The starting design was a 75-residue helical minibinder modelled against a bacterial MPN domain-containing protein. It lay with its first helix along the target's surface, while its second helix touched the target's C-terminal end. None of the binding described here was measured in an experiment; the structures and outcomes are all predictions.

Target sequence: MKQLLELKEPLGIIDSSSALFSKIKRMRINYSQENAIFFYLDTKNKLIKSEVLFKGGLNSCNIDPRTLFRRALKLNSNSIIFAHNHPSGDLTPSDEDCRITGRISKAGEIIGICLLDSVTFNKKEYYSFWKEVED

Starting binder sequence: DRFELRYLYYQLIILLVRLKRLGESDPGAARDYERLDEERREVARELRDGADTTYLIKKLRKIIQEVEAAIAKYQ

On the binder's first helix, Phe3 and Tyr7 met the target's surface from Ser105 to Cys114. Binder Arg6 and Tyr10 hydrogen bonded to the backbone of the target loop carrying Leu115 and Leu116, and they joined Tyr9 and Ile13 around the target's aromatic pair, Phe129 and Trp130. Further along, binder Ile14 and Val17 rested on target Cys98, and Arg21 reached the backbone of target Pro93. From the second helix, Arg40 formed a salt bridge with target Glu132, while Ala44, Leu47 and Arg48 covered the target's last few residues.

Each variant was made from, and compared with, the best design up to that point, which I call the reference. Mutations always refer to the binder.

Arg6→Trp was predicted to be strongly deleterious. The arginine had lain against target Leu116 and Trp130 and hydrogen bonded to the Leu116 backbone. With tryptophan, no reliable binding pose emerged, so there were no new contacts to interpret. A broad, rigid indole may simply not fit where a flexible chain did.

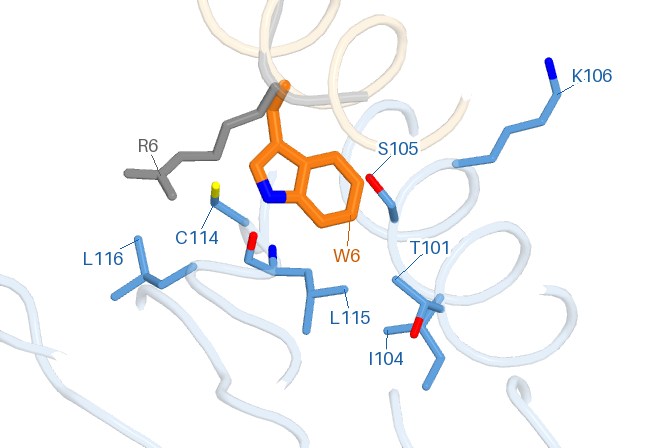
Arg6→Trp laid onto the earlier design's pose near target Cys114, Leu115 and Leu116, with the old side chain in gray, the new one in orange and target residues in blue. The close-ups each come from a single predicted structure, whose polar contacts are dashed; the text counts only contacts that most of the models share.

With Ala44→Val, predicted affinity was lower. The alanine had touched target Glu132, and valine reached Val133 as well, while binder Tyr10 picked up a hydrogen bond to the backbone of target Asp117. The extra contact did not pay off, perhaps because a β-branched side chain is a poorer helix former than alanine and crowds a close approach.

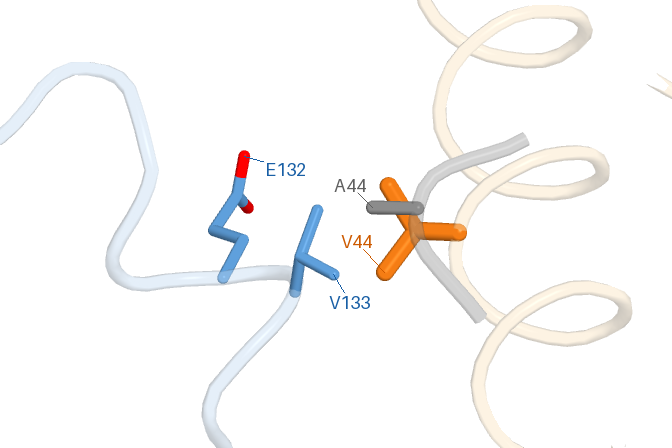
Ala44→Val beside target Glu132 and Val133.

Val17→Ile was expected to give a stronger binder. Valine had rested on target Cys98, whereas isoleucine, one carbon longer, lay against Pro93. A proline ring is a good nonpolar partner for an aliphatic side chain, and the added reach plausibly filled this end of the site better. This variant became the reference.

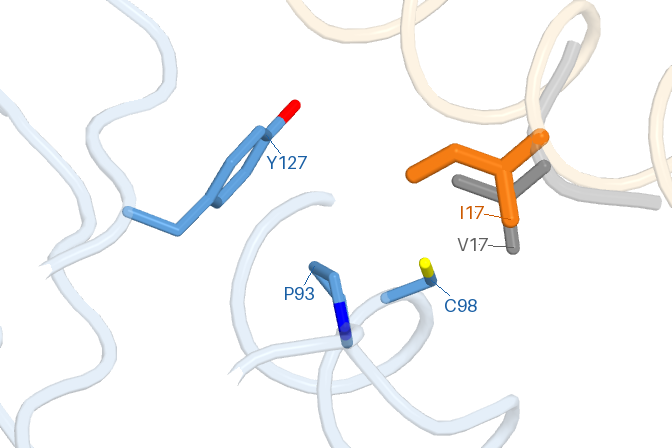
Val17→Ile with target Pro93, Cys98 and Tyr127.

Arg41→Lys was predicted to be neutral. Both side chains only grazed target Glu132, and the positive charge was preserved, so little changed at this peripheral spot on the second helix. The reference kept its arginine.

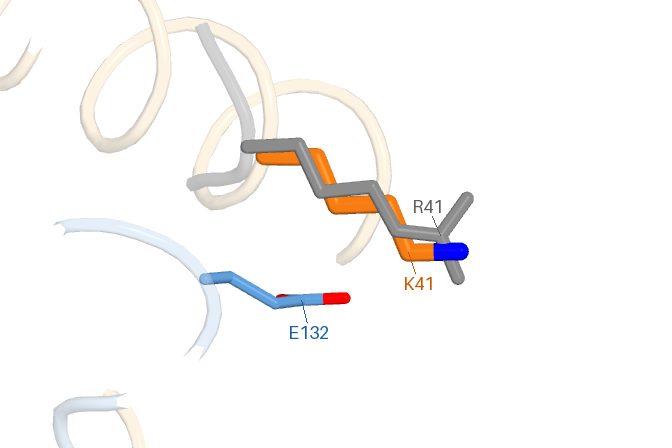
Arg41→Lys near target Glu132.

Ile13→Val was computed to be unfavorable. Either residue contacted target Phe129, but valine offered the ring less nonpolar surface, which may have loosened the fit. New contacts elsewhere, including hydrogen bonds from binder Tyr9 and Tyr10 to the backbone of target Lys131 and Asp117 respectively, did not make up the difference.

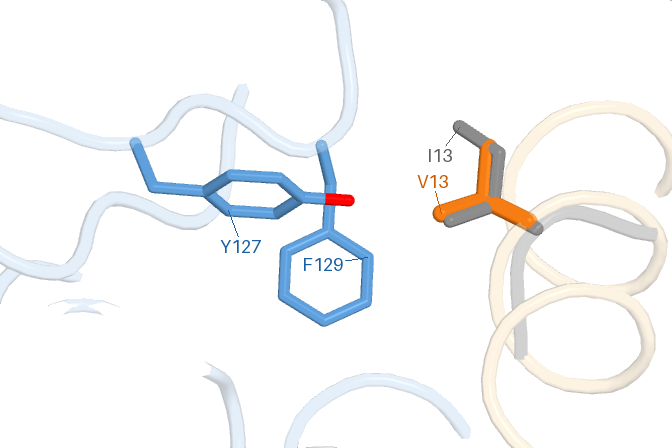
Ile13→Val next to target Tyr127 and Phe129.

For Arg2→His, predicted affinity was essentially unchanged, and the mutation was not kept. Neither residue held a lasting contact with the target from this spot at the start of the first helix. The bond from binder Tyr10 to the target Asp117 backbone appeared again, with no evident benefit.

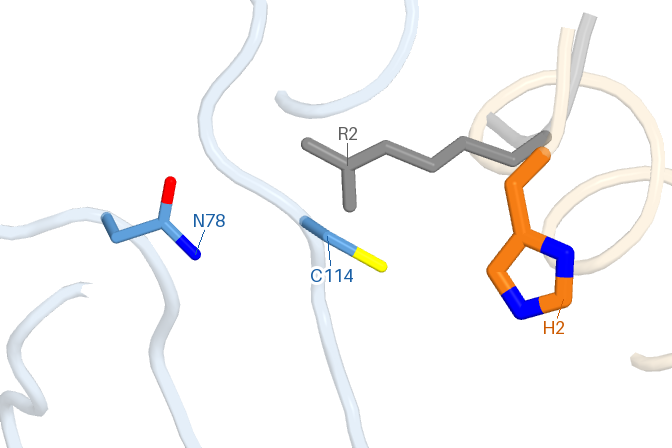
Arg2→His in the vicinity of target Asn78 and Cys114.

The pair Phe3→Asn/Arg41→Pro was predicted to be beneficial and became the new reference. Phenylalanine had spread over target Glu109, Gly112 and Cys114, while the smaller asparagine touched only Cys114. Proline, like the arginine before it, hardly reached target Glu132. A polar residue may suit the partly charged edge near position 3, or proline may have adjusted the second helix, although it usually strains one. The contacts did not explain the gain, and neither mutation could be credited separately.

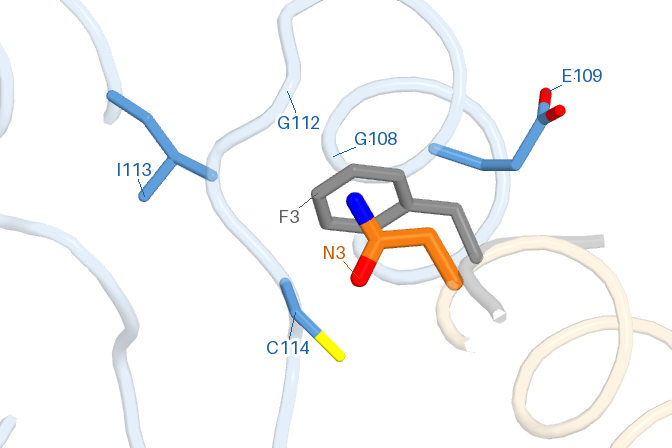
Phe3→Asn with target Glu109, Gly112 and Cys114.

Glu4→Val came out as neutral in the prediction. The glutamate had sat close to target Glu109, and valine replaced that pairing of like charges with a simple packing contact. Any repulsion was probably mild, as it often is where water can screen the charges. The reference stayed as it was.

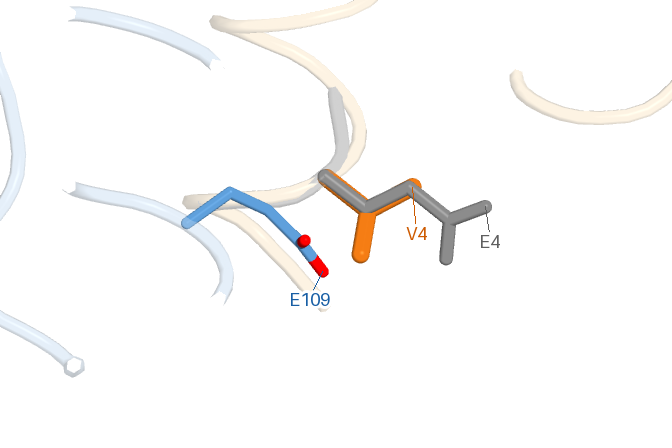
Glu4→Val beside target Glu109.

The Tyr9→Lys variant was expected to be a much weaker binder. Tyrosine had lain across target Trp130 and Val133. Lysine still touched Trp130 and hydrogen bonded to its backbone, but it lost Val133, and the whole binder shifted. Binder Ile13 and Ile17 found new contacts, while Tyr10 and Ile14 came off target Phe129 and Arg21 lost a salt bridge it had been making with target Asp95. The aromatic ring thus seemed to help set the pose in a way a slim, charged chain could not.

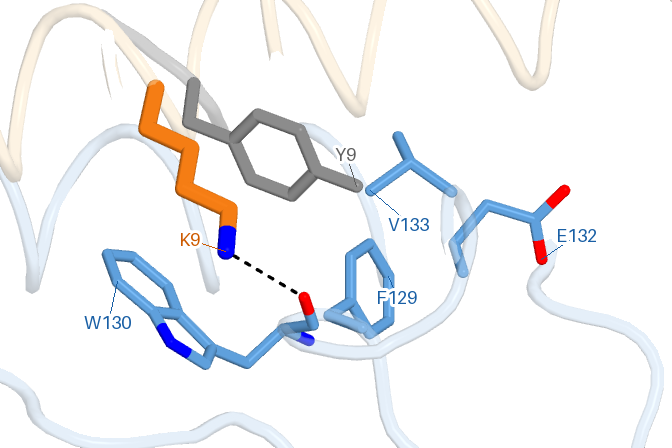
Tyr9→Lys among target Phe129, Trp130, Glu132 and Val133.

Ala44→Ile was predicted to be harmful. In the current reference, alanine already touched both target Glu132 and Val133, so isoleucine added bulk without finding a new partner. Binder Ile14 gained a contact with target Thr101, but the result echoed valine and again suggested that branching was unwelcome here.

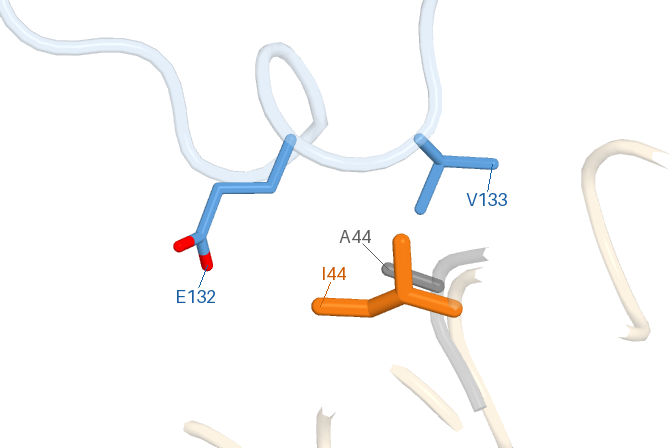
Ala44→Ile against target Glu132 and Val133.

With Tyr10→Asn, predicted affinity was higher. The tyrosine had been wedged among target Ser105, Leu115, Phe129 and Trp130, hydrogen bonding to the backbone of Leu115 and Leu116. Asparagine gave up the Leu116 bond but kept the one to Leu115, stayed against Phe129, and formed new hydrogen bonds with Ser105 and Trp130. An amide can both donate and accept, which appeared to suit the polar groups in this pocket.

The smaller residue may also have let its neighbors settle in. Binder Arg6 now touched target Leu115, Ile17 reached Phe129, and Ile14 traded Cys98 for Thr101, while binder Glu4 was no longer close to target Glu109. Asn10 was carried forward in the reference.

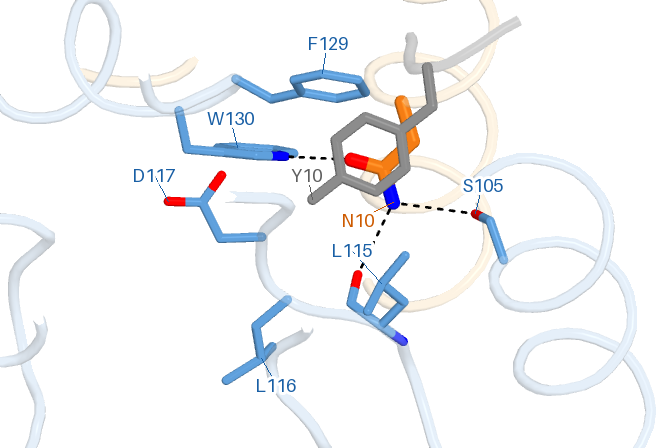
Tyr10→Asn surrounded by target Ser105, Leu115, Leu116, Phe129 and Trp130.

Ile14→Ser/Arg21→Gln was computed to be highly unfavorable. Isoleucine had covered target Thr101 and Phe129, whereas serine touched only Cys98. Glutamine kept the hydrogen bond to the target Pro93 backbone but lost the arginine's contact with Ser94 and its salt bridge to Asp95. Binder Arg18 took over the pairing with Asp95 without rescuing the variant, and binder Leu47 came away from target Trp130. Lost hydrophobic cover and a lost charge were both plausible causes, and this pair could not separate them.

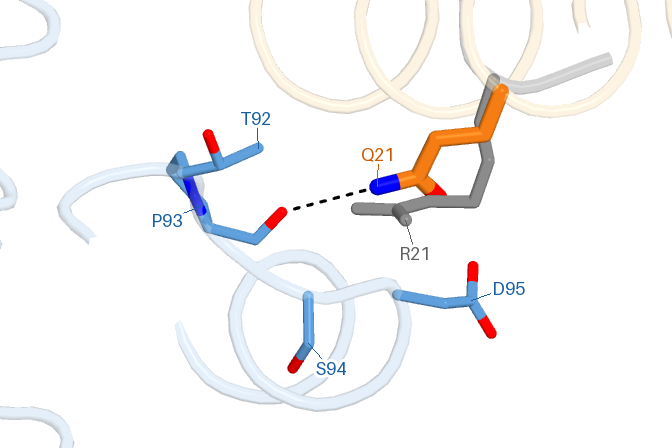
Arg21→Gln near target Pro93, Ser94 and Asp95.

Predicted affinity was much lower for Arg6→Gln/Ile14→Val. Glutamine stayed against target Cys114, Leu116 and Trp130 but lost Leu115 and the hydrogen bond to the Leu116 backbone. Valine kept target Phe129 while exchanging Thr101 for Cys98. Although both substitutions looked mild, the combination was costly, and either or both could have been responsible.

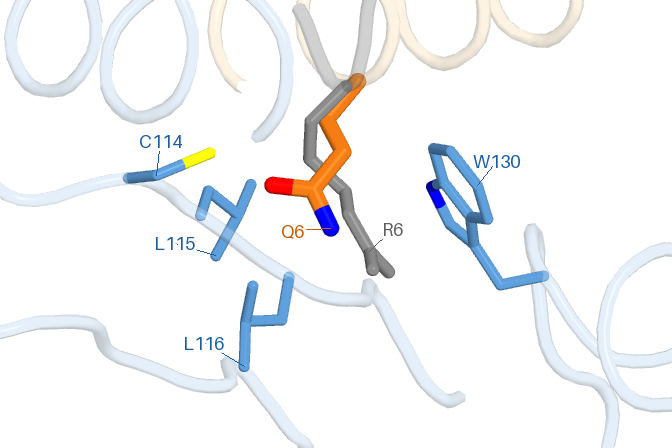
Arg6→Gln with target Cys114, Leu115, Leu116 and Trp130.

Tyr9→Ala/Ile13→Val was predicted to be severely deleterious. Alanine touched target Phe129 and Trp130 but not Val133, and valine remained on Phe129. The binder moved on the target, with Arg6 losing its hold on target Cys114, Leu115 and the Leu116 backbone, and binder Asn3 and Tyr7 making new contacts. Valine at 13 had already been unfavorable alone in an earlier design, so the alanine could not take all the blame. Still, the pose had also shifted when lysine replaced Tyr9, which supported an anchoring role for the ring.

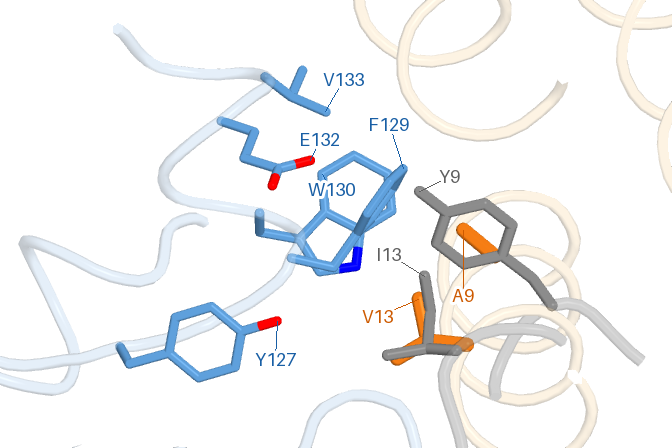
Tyr9→Ala/Ile13→Val with target Tyr127, Phe129, Trp130 and Val133.

Ala44→Val, tried on the current reference, was again expected to give a weaker binder. Valine met the same target residues as alanine, Glu132 and Val133, while binder Ile14 gained target Cys98 and Arg6 lost target Leu115. The penalty had survived several changes elsewhere in the binder, which pointed to a local preference for alanine.

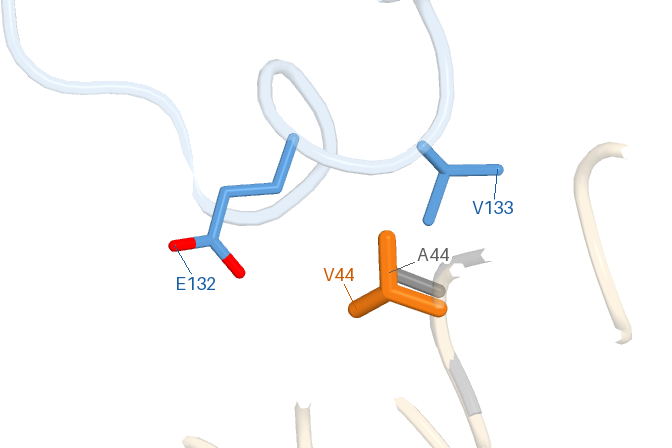
Ala44→Val in the Asn10 design, beside target Glu132 and Val133.

Asn3→Trp/Gln11→His was predicted to be harmless, though no improvement, and was not adopted. Despite its size, tryptophan contacted only target Cys114, just as asparagine had, and neither residue at position 11 engaged the target consistently. Position 3 therefore seemed to have room to spare, which also cautioned against assuming that the earlier gain came from removing an aromatic ring there.

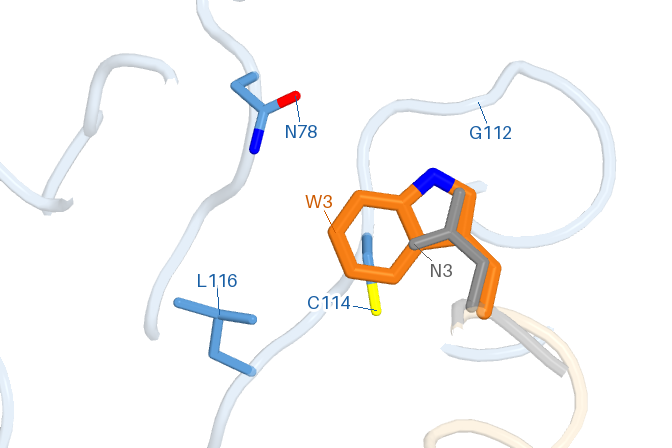
Asn3→Trp near target Gly112, Cys114 and Leu116.

Ile13→Phe was computed to be very unfavorable. Phenylalanine kept the contact with target Phe129 and added Tyr127, while binder Arg6 slipped off target Leu115. Gathering aromatic rings can look attractive, but this one was probably too large or the wrong shape for the space. With valine also worse, the position appeared closely matched to isoleucine.

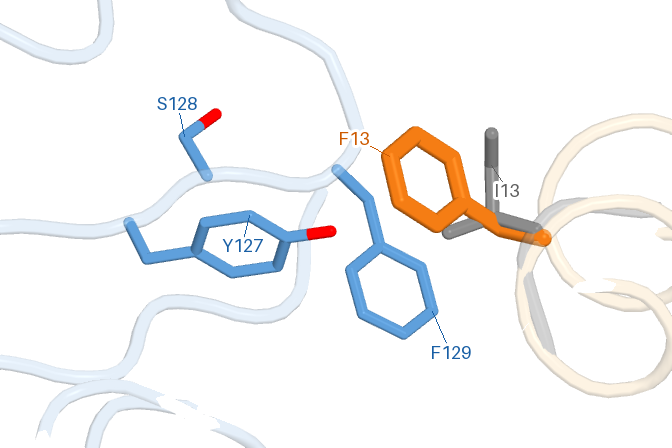
Ile13→Phe alongside target Tyr127, Ser128 and Phe129.

Arg6→Pro/Arg21→Asp was expected to make a far weaker binder. Proline retained only target Trp130 from the arginine's contacts and, lacking a backbone NH, may have distorted the first helix. Aspartate lost the bond to the target Pro93 backbone and placed a negative charge beside target Asp95, where there had been a salt bridge. Binder Asn10 also lost its hydrogen bond to target Trp130. Each mutation had a plausible cost, but their shares were unknown.

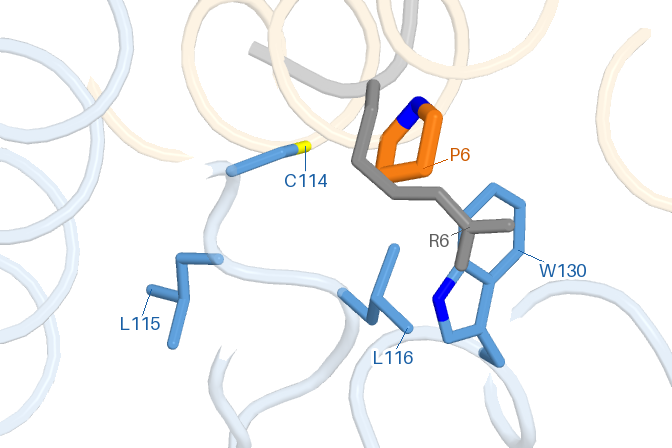
Arg6→Pro with target Cys114, Leu115, Leu116 and Trp130.

For Arg6→Asn, predicted affinity was about the same, so the arginine stayed. Asparagine touched only target Trp130, giving up Cys114, Leu115 and Leu116 along with the backbone hydrogen bond. The contacts did not explain why this cost so little. It did suggest that the arginine's bond was dispensable, and that the poor variants involving position 6 owed more to what was put there, or to the accompanying mutations at 14 and 21.

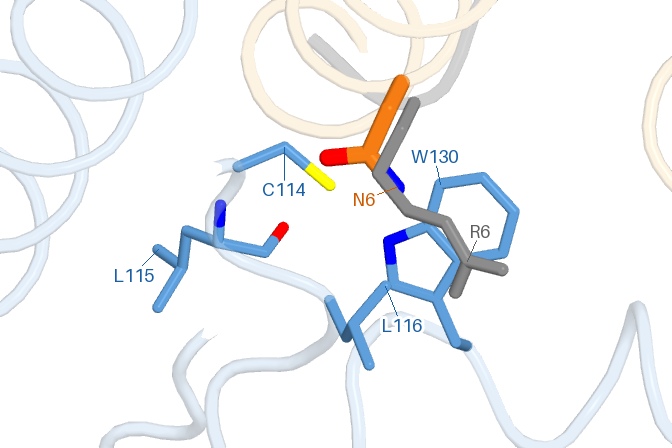
Arg6→Asn near target Cys114, Leu115, Leu116 and Trp130.

The best design overall was the reference established by Tyr10→Asn, carrying Phe3→Asn/Tyr10→Asn/Val17→Ile/Arg41→Pro relative to the start. It was expected to be a much stronger binder than the starting design, and its interface was modelled with confidence.

Final binder sequence: DRNELRYLYNQLIILLIRLKRLGESDPGAARDYERLDEERPEVARELRDGADTTYLIKKLRKIIQEVEAAIAKYQ

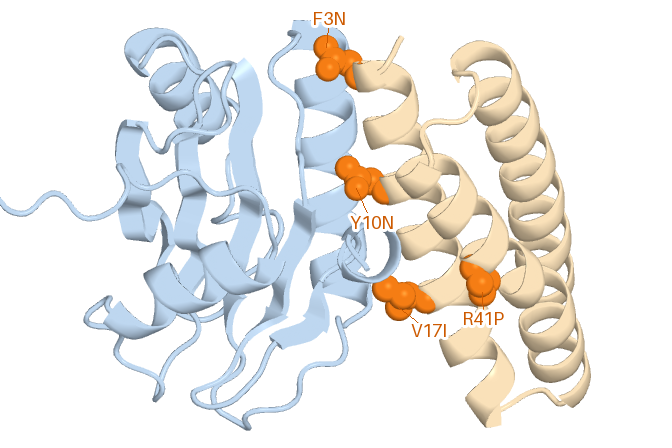
The whole final complex, with the target in pale blue, the binder in pale orange and the side chains that differ from the start as orange spheres.

For this target, the predictions favored a first helix fitted closely around target Phe129 and Trp130. On the binder, that meant an aromatic ring at 9 spanning target Trp130 and Val133, a small amide at 10 hydrogen bonding to target Ser105, Trp130 and the Leu115 backbone, and isoleucine at 13 and 17 against Phe129, with the latter also covering Pro93 and Cys98. Keeping Ile14 on target Thr101 and Phe129, and a positive Arg21 beside target Asp95, was also favored, though both were changed only in pairs. On the second helix, alanine was preferred at 44, amid the untested Arg40, Leu47 and Arg48 that held the target's tail.

Binder positions 2, 3, 4, 11 and 41 looked tolerant, and position 6 accepted either arginine or asparagine. The predictions argued against tryptophan at 6, losing the ring at 9, shrinking or enlarging Ile13, and β-branched residues at 44, and less directly against proline at 6 or an acid at 21. Throughout, they favored side chains that matched the local shape and polarity over those that merely touched more of the target.